# Designing a minibinder against ribosomal protein bL9

The target was large ribosomal subunit protein bL9 from the PVC group of bacteria, possibly a single domain of it.

Target sequence: MATSEVLLIEAVQGLGGEGDQVTVKAGFARNFLLPTKKAIPVNRSNRKQIEALKDRRAKREAKELDDAKAQAAKLGGTQIGIAVKTGEAGRMFGAVTSIHIHEKLVEAGYEIDRKKIHLEQPIKELGQHTFIVKVHPEVEVEMKIDVVSENPIVEPEAEEAAEGEAEAASEKE

Starting binder sequence: RRAFMRQLRRFIRDVRRGPSRRTIRDNFFRAGLAAYFEFDDDEIFERAMDQLGELFRASERLSVDEMIRRARRILRILQ

The predicted pose of the binder on its target:
């Protein structure tokens, strides 16, 4: 049976992952792995290229980890807030979810995938709550969010509460 | 051969439903992997790889009926 040795450039179930050097039957390499560019041939002429690709990937991954650590430090210094509608006794109508947190992070200038935001349960109470952002598989940061009423109590000492009720309906944006 | 036949029958079913290019590619790759792990006879394996590979490369230009016809031929050959 003729065989070929190839380097996988993406994961192939049952064979290996990206960067794995594997020996396969020649027909499979010829008809599937090589034409679809899921692998490259391993030979003496490209051995240095393969080592250089592995080194480049390692350097890129190290830089990404360092960048993730720097971003986590910035996130750790950031507080975000969300205003929600409340009823009598300050009960929230509905809950704050990871979708709402994502929107607020985008507003603050952070481009973070919503899947990276981990909130154990939707937030159903006012006040300060915490959530986790996995910036990188090895880098997490605990962040805080302040959930406040659209008409916060701290403002009834001012005239704002009455104005907020009457004028908020006429505003846009 | 069982997994290979199953994957190729799945391809025929999925193509009939109005296939995306991704679905066609994924089904062909799964069938190729199944053949790779299941066929021990070199002559049968090489024929299967060549036939399946040719069908995959031609699939962008073939009608649904032609793809199914060729897939069924492969099933017959490798029974």
């Amino acid at each position: 049976m003729a065989t070929s040795e190839v380097l996988l450039i993406e994961a192939v179930q049952g064979l290996g992952g990206e960067g794995d050097q594997v020996t396969v039957k020649a027909g499979f390499a010829r008809n599937f792995l090589l034409p679809t560019k899921k692998a490259i041939p391993v030979n003496r002429s490209n051995r240095k290229q393969i080592e250089a690709l592995k080194d480049r990937r390692a350097k890129r991954e190290a830089k990404e980890l360092d960048d993730a650590k720097a971003q986590a430090a910035k996130l750790g210094g950031t507080q975000i807030g969300i205003a929600v509608k409340t009823g009598e006794a300050g009960r929230m109508f509905g809950a704050v979810t990871s979708i709402h947190i994502h929107e607020k992070l985008v507003e603050a200038g952070y481009e973070i995938d919503r899947k990276k935001i981990h909130l154990e349960q939707p937030i159903k109470e006012l006040g300060q709550h915490t959530f986790i952002v996995k910036v990188h598989p090895e880098v997490e940061v605990e962040m805080k969010i302040d959930v406040v009423s659209e008409n916060p109590i701290v403002e009834p000492e001012a005239e704002e509460a009455a104005e907020g009720e009457a004028e908020a309906a006429s505003e846009k944006e | 051969r069982r997994a290979f036949m199953r994957q190729l029958r799945r391809f025929i079913r999925d193509v009939r439903r109005g296939p995306s290019r991704r679905t066609i590619r994924d089904n062909f790759f799964r069938a190729g992997l199944a053949a790779y792990f299941e066929f021990d006879d070199d002559e049968i394996f090489e024929r299967a790889m060549d036939q399946l590979g040719e069908l995959f490369r031609a699939s962008e230009r073939l009608s649904v009926d032609e793809m199914i016809r060729r897939a069924r031929r492969i099933l017959r050959i490798l029974q």

All structures, and the effect of every sequence change, were inferred from computer predictions rather than measured.

Round 1. The starting binder received Phe29→Trp/Gly32→Trp/Tyr36→Met in its second helix and Glu46→Leu in its third. It had no reliable placement on the target, so the old residues had no known partners. Modelled with the target, the variant seemed a weaker binder. It too lacked a settled position, leaving no contacts to explain the result, and the starting design remained the parent.

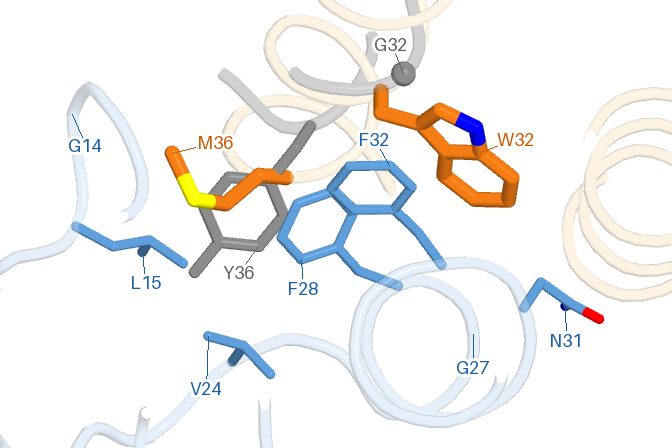
Tyr36→Met/Gly32→Trp near target Gly14, Leu15, Val24, Gly27, Phe28, Asn31 and Phe32, with old side chains in gray, new ones in orange and target residues in blue. The close-ups each come from a single predicted structure, whose polar contacts are dashed; a bond that most other predictions lack is treated as absent in the text.

Round 2. The same unplaced parent received Phe29→Lys/Gly32→Pro/Phe37→Leu in the second helix and Gly53→Asp in the third. Predicted binding was judged worse, and the set was dropped. Again no dependable complex emerged. Proline tends to disrupt a helix, but its effect could not be separated from those of the other replacements.

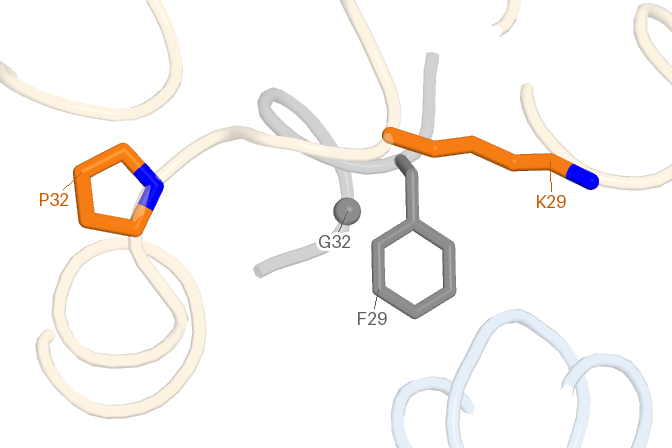
Phe29→Lys/Gly32→Pro, with the old binder laid onto the new pose and no target residue near enough to draw.

Round 3. Phe28→Leu exchanged an aromatic ring in the binder's second helix, with no assignable contacts, for a smaller branched side chain. This appeared to raise predicted affinity, and the variant became the parent. The binder now took up a defined position, although Leu28 itself only grazed target Phe32. So little contact could hardly explain the gain; perhaps leucine let the helices settle into a better shape for the target.

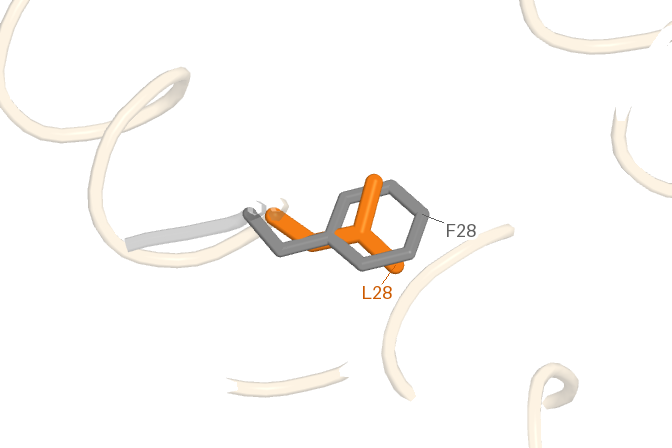
Phe28→Leu, with no target residue close enough to be shown.

Round 4. Leu33→Tyr altered a second-helix residue of the binder that rested against target Val12, Gln13 and Phe28. The model suggested that binding would be compromised, and leucine stayed. With tyrosine, the complex was no longer well defined. A longer, rigid ring bearing a hydroxyl may have fitted poorly into this largely nonpolar spot.

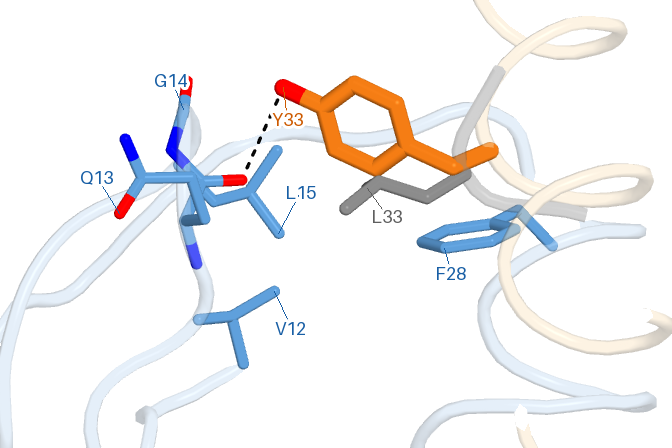
Leu33→Tyr beside target Val12, Gln13, Gly14, Leu15 and Phe28.

Round 5. Glu46→Leu was tried alone, at a position in the binder's third helix that formed a salt bridge with target Arg30. The predicted grip stayed about as it was, and the parent was kept. Leu46 made no lasting contact with the target, so the bridge had apparently contributed little. Exposed charge pairs often do, because water competes for both partners.

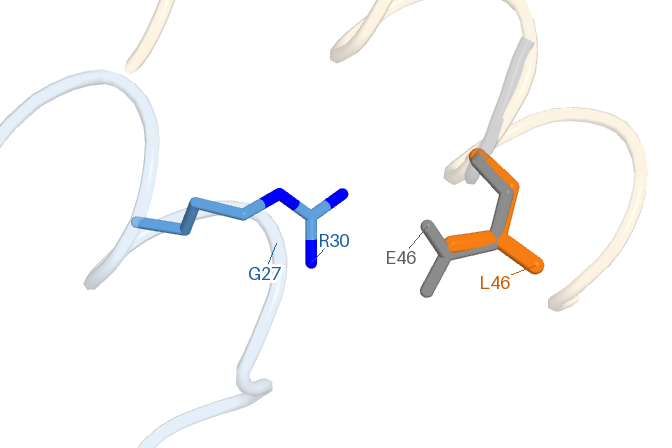
Glu46→Leu near target Gly27 and Arg30.

Round 6. Gly53→Ala added a methyl group where the binder's third helix brushed target Asn31 and Phe32. The variant was predicted to bind worse and was set aside. It had no dependable placement on the target. Alanine normally suits a helix better than glycine does, so a plausible explanation was lack of room: the two proteins may have approached too closely here for even a methyl.

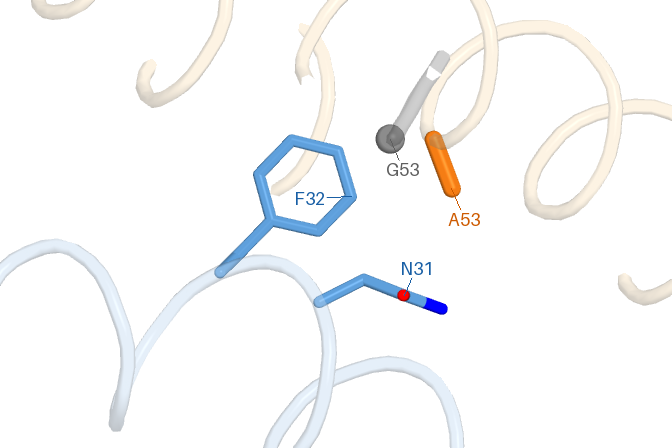
Gly53→Ala next to target Asn31 and Phe32.

Round 7. The binder received Phe29→Trp/Leu33→Phe/Gly53→Leu/Phe56→His. Its Phe29 had lain against target Val12, Phe28, Phe32, Leu33, Thr36 and Lys38, and its Leu33 against Val12, Gln13 and Phe28. Gly53 had skimmed target Asn31 and Phe32, while Phe56 had covered Phe32 and Thr36. In the model this variant seemed a far weaker binder, and it was discarded. The defined complex disappeared. Three larger side chains and a more polar ring probably disrupted the nonpolar contact, although no single replacement could be blamed.

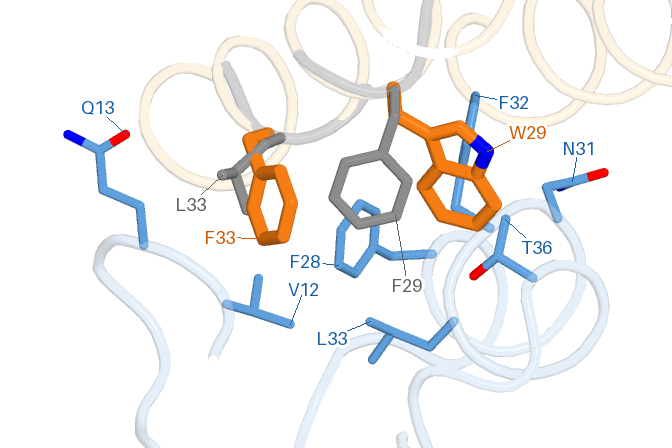
Phe29→Trp/Leu33→Phe, with the variant laid onto the earlier design's pose, among target Val12, Gln13, Phe28, Asn31, Phe32, Leu33 and Thr36.

Round 8. Asp50→Trp replaced the binder's other salt-bridge partner for target Arg30, a helical turn beyond Glu46. Against the parent, computed binding was judged worse, so aspartate was retained. Trp50 made only glancing contact with target Asn31, and the backbone hydrogen bond from binder Met49 to Asn31 was lost as well. Either the missing charge or the added bulk could have been responsible.

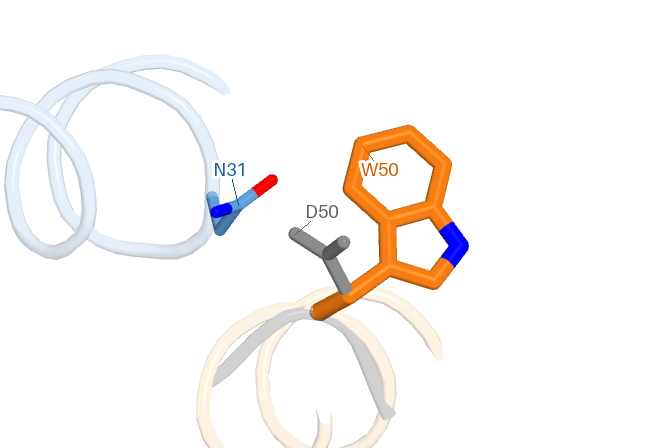
Asp50→Trp near target Asn31, with the old binder laid onto the new pose.

Round 9. Asp50→Leu put a neutral side chain much closer to aspartate's size at the same Arg30-facing position. Predicted affinity appeared lower, and the parent stood. Like tryptophan, leucine only brushed target Asn31, and both the salt bridge and the Met49 backbone bond were gone. Two differently sized replacements with the same losses suggested that the carboxylate mattered here, more than it did at binder position 46.

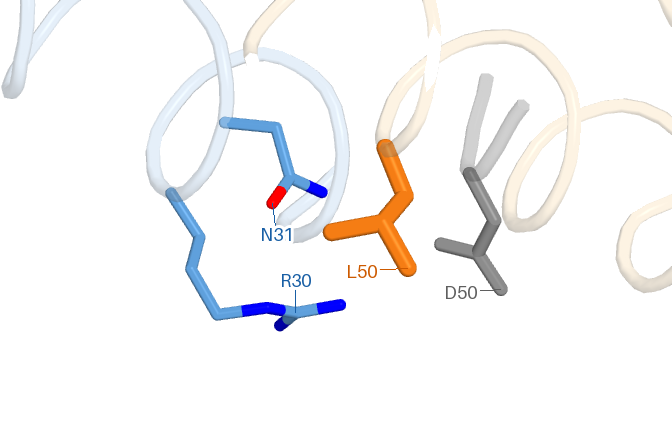
Asp50→Leu beside target Arg30 and Asn31.

Round 10. Asp42→Glu lengthened an acidic side chain early in the binder's third helix by one methylene. The aspartate had leaned on target Met1 and hydrogen-bonded to its backbone. The prediction was for greatly improved binding, and this variant became the parent. Glu42 still leaned on Met1 but bonded to the backbone of target Ala2, while binder Tyr36 gained a hydrogen bond to the backbone of target Lys25. The extra reach may have let the binder sit more comfortably against both the target's N-terminus and the strand carrying Lys25.

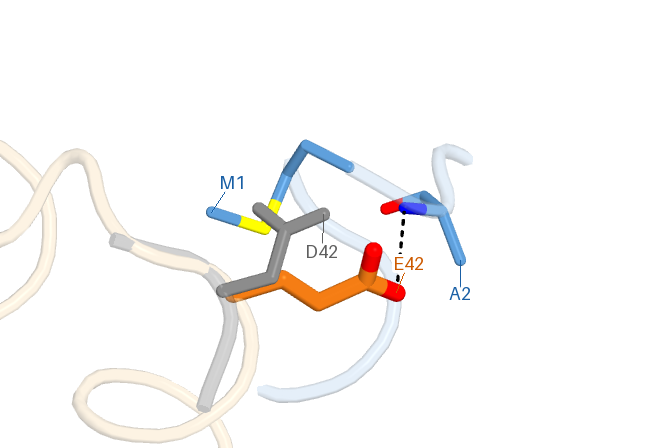
Asp42→Glu at target Met1 and Ala2.

Round 11. The replacements were Met5→Arg/Tyr36→Asn/Ala48→Val/Met49→Asn. Binder Met5, in the first helix, and Ala48, in the third, had no persistent target contacts. Tyr36 had rested on target Leu15, Val24, Lys25 and Phe28, with backbone hydrogen bonding to Lys25, and Met49 had lain against target Gly27, Phe28 and Phe32. The modelled grip tightened, and all four were carried forward. Arg5 and Val48 still had no steady partners. Asn36 kept the Lys25 bonds and packed against Lys25 and Phe28, while Asn49 sat on Gly27, hydrogen-bonded to its backbone, and used its own backbone to bond to Asn31. Binder Arg30 gained packing and a hydrogen bond at target Gln13, the latter to its backbone. In exchange, binder Leu33 left target Val12, Phe37 eased off Gly14, and Glu42 lost its Ala2 bond. The new polar contacts may have outweighed the lost packing, but the credit belonged to the set as a whole.

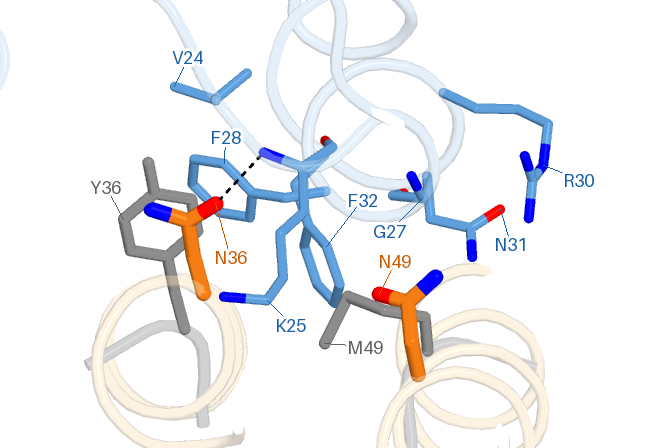
Tyr36→Asn/Met49→Asn among target Val24, Lys25, Gly27, Phe28, Arg30, Asn31 and Phe32.

Round 12. Leu28→Ala/Asn36→Asp/Phe39→Tyr/Leu52→Phe came next. Binder Leu28 had grazed target Phe32 and Leu52 had packed against it. Asn36 had touched target Phe28 and bonded to Lys25, as had the backbone of the loop residue Phe39 in the case of Lys25. The variant was predicted to bind far worse and was not kept. It had no reliable position on the target. Aspartate lacks asparagine's side-chain hydrogen-bond donor, and the size changes at 28 and 52 may have disturbed the fit around Phe32, but neither idea was tested alone.

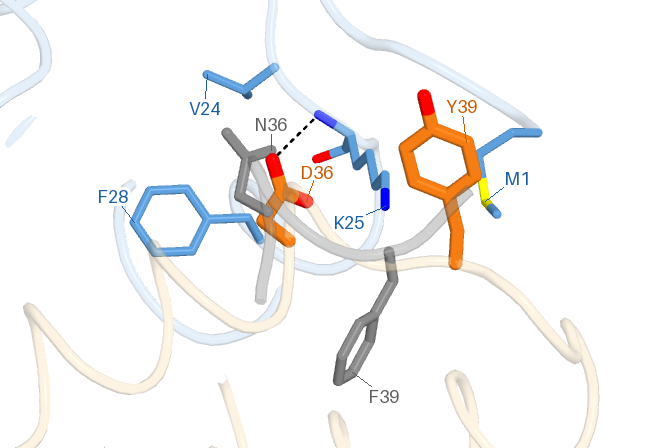
Asn36→Asp/Phe39→Tyr near target Met1, Val24, Lys25 and Phe28.

Round 13. The parent received Phe29→Leu/Asp40→Asn/Phe45→Leu/Phe56→Tyr. Its Phe29 had contacted target Val12, Phe28, Phe32, Leu33 and Lys38, and Asp40, in a loop, had brushed Met1. Phe45 had rested on target Met1, Lys25 and Gly27, and Phe56 on Phe32 and Thr36. The modelled variant seemed a weaker binder and was dropped. Leu29 no longer reached target Val12 or Leu33, and Leu45 missed Gly27; Tyr56 kept the same partners, and Asn40 grazed Met1 and Lys25. Binder Arg30 lost its hold on Gln13, and Glu42 its bond to the Met1 backbone. New contacts from binder Leu33 to target Gly14 and from Arg57 to Asn31 and Pro35 apparently did not compensate. Shrinking two phenylalanines was a plausible cause, though not an isolated one.

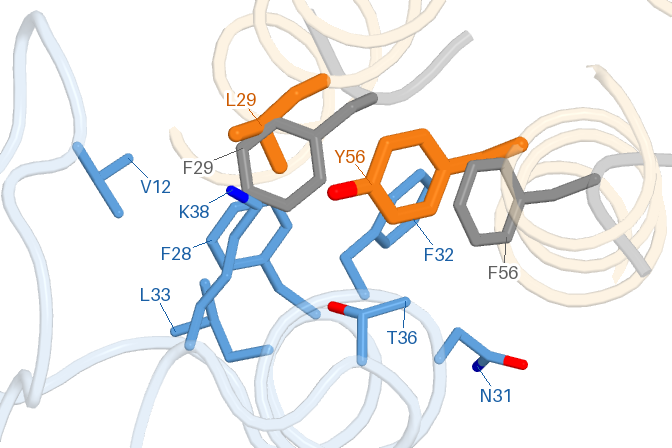
Phe29→Leu/Phe56→Tyr with target Val12, Phe28, Asn31, Phe32, Leu33, Thr36 and Lys38.

Round 14. Glu46→Asp shortened the binder side chain that paired with target Arg30 while keeping its charge. Predicted binding was judged about equivalent, and the parent was unchanged. Asp46 had no lasting target contact, and binder Glu42 regained its bond to the Ala2 backbone. As in round 5, this salt bridge seemed dispensable.

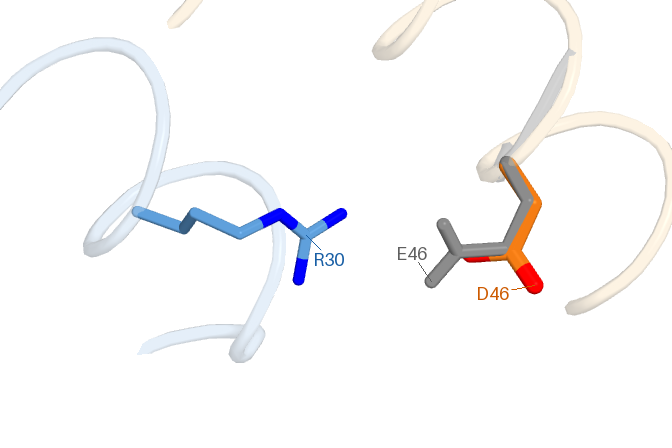
Glu46→Asp near target Arg30.

Round 15. Phe37→Gln changed a second-helix residue of the binder that lightly touched target Gly14 and Leu15. Computed affinity appeared to stay roughly where it was, so the replacement was not adopted. Gln37 made a hydrogen bond to the Gly14 backbone. At this edge of the interface, a light nonpolar touch and a polar bond were probably of similar value.

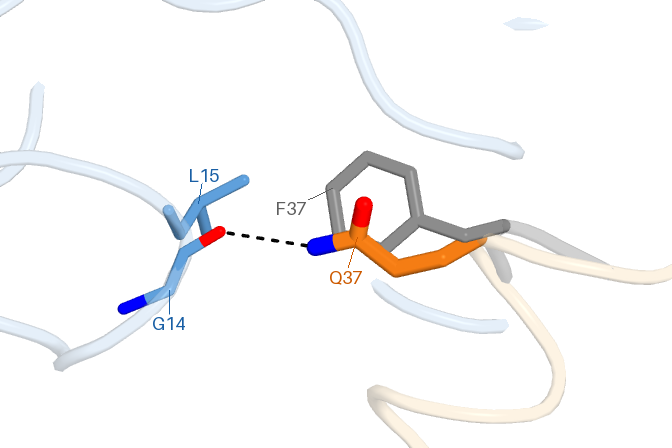
Phe37→Gln beside target Gly14 and Leu15.

Round 16. Phe39→Leu altered the binder loop residue whose backbone hydrogen-bonded to target Lys25. The model indicated that binding would be essentially untouched, and phenylalanine stayed. Leu39 made the same bond, which likely explained the tolerance, since a main-chain contact can survive a change of side chain.

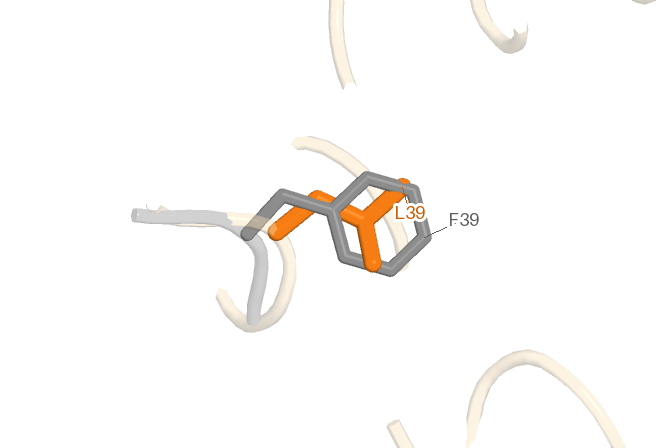
Phe39→Leu, with no target residue within drawing distance.

Round 17. Arg6→Met removed a positive charge from the binder's first helix, at a position with no regular target partner. The expected grip was about the same, and the parent was retained. Met6 had no such partner either, consistent with this position lying outside the interface.

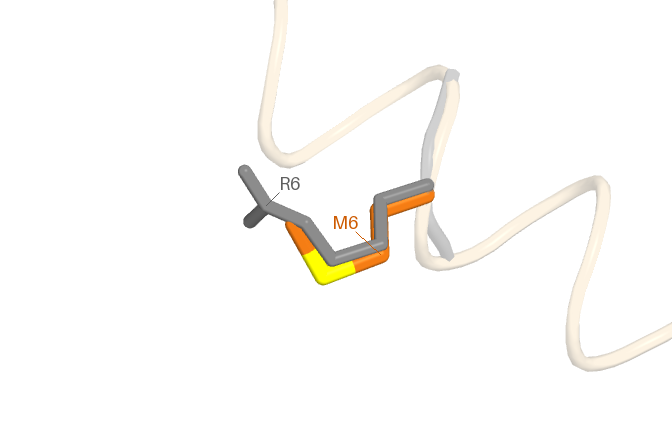
Arg6→Met, with no target residue near enough to appear.

Round 18. Glu42→Gln kept the length but removed the charge of the binder residue that then packed on target Met1 and bonded to its backbone. The variant was predicted to bind much as the parent did and was not carried forward. Gln42 stayed against Met1 and bonded to the Ala2 backbone, while binder Asn49 traded its Gly27 backbone bond for a hydrogen bond to Asn31. Together with round 10, this suggested that reach and hydrogen bonding mattered more than charge at position 42.

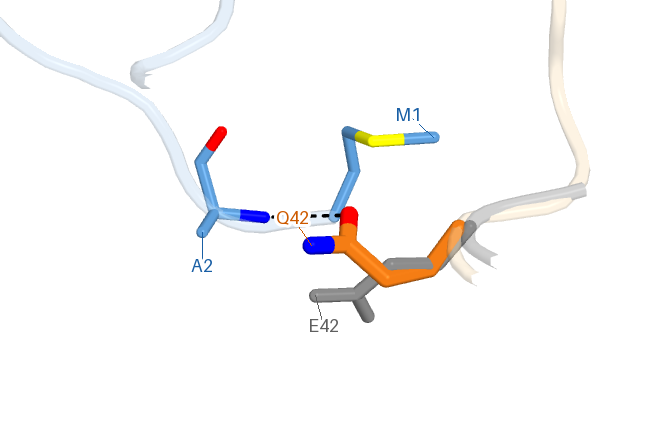
Glu42→Gln at target Met1 and Ala2.

The best design overall was the parent established in round 11, carrying Met5→Arg/Phe28→Leu/Tyr36→Asn/Asp42→Glu/Ala48→Val/Met49→Asn. It was predicted to bind far better than the starting design, with a confidently modelled interface.

Final binder sequence: RRAFRRQLRRFIRDVRRGPSRRTIRDNLFRAGLAANFEFDDEEIFERVNDQLGELFRASERLSVDEMIRRARRILRILQ

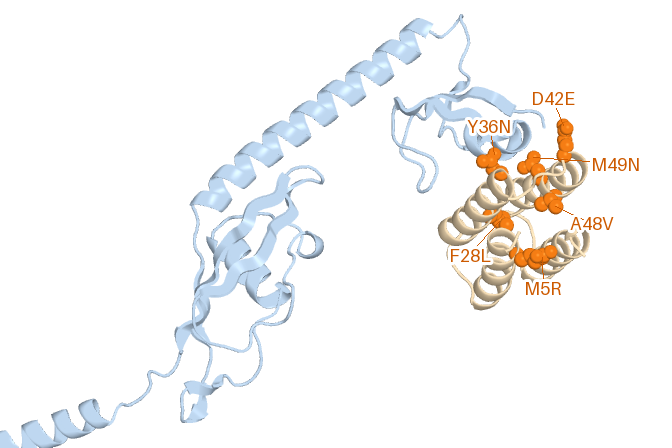
The whole final complex, with the target in pale blue, the binder in pale orange and the side chains that differ from the start as orange spheres.

The predictions favored a binder that covered the target's helical patch around Phe28 and Phe32 with close-fitting nonpolar side chains: Phe29, Leu33, Leu52 and Phe56 of the binder. Its Phe45 extended the packing to target Met1, Lys25 and Gly27. Leucine was preferred to phenylalanine at binder position 28, despite little direct contact, and glycine to alanine at 53.

Around this core, the models favored hydrogen bonds to the target's backbone, from binder Arg30 to Gln13, Asn36 to Lys25 and Asn49 to Gly27, although the two asparagines were supported only as part of a set. The main chain of binder residue 39 also held Lys25, and Arg57 bonded to target Asn31. Position 42 did best with a polar side chain of glutamate's or glutamine's length at the target's N-terminus, and position 50 with aspartate facing target Arg30. Binder positions 6, 37, 39 and 46 tolerated the single replacements tried. The predictions argued against tyrosine at 33, added bulk at 53, a hydrophobic residue at 50 and the shorter aspartate at 42, and, less certainly, against resizing several core side chains at once.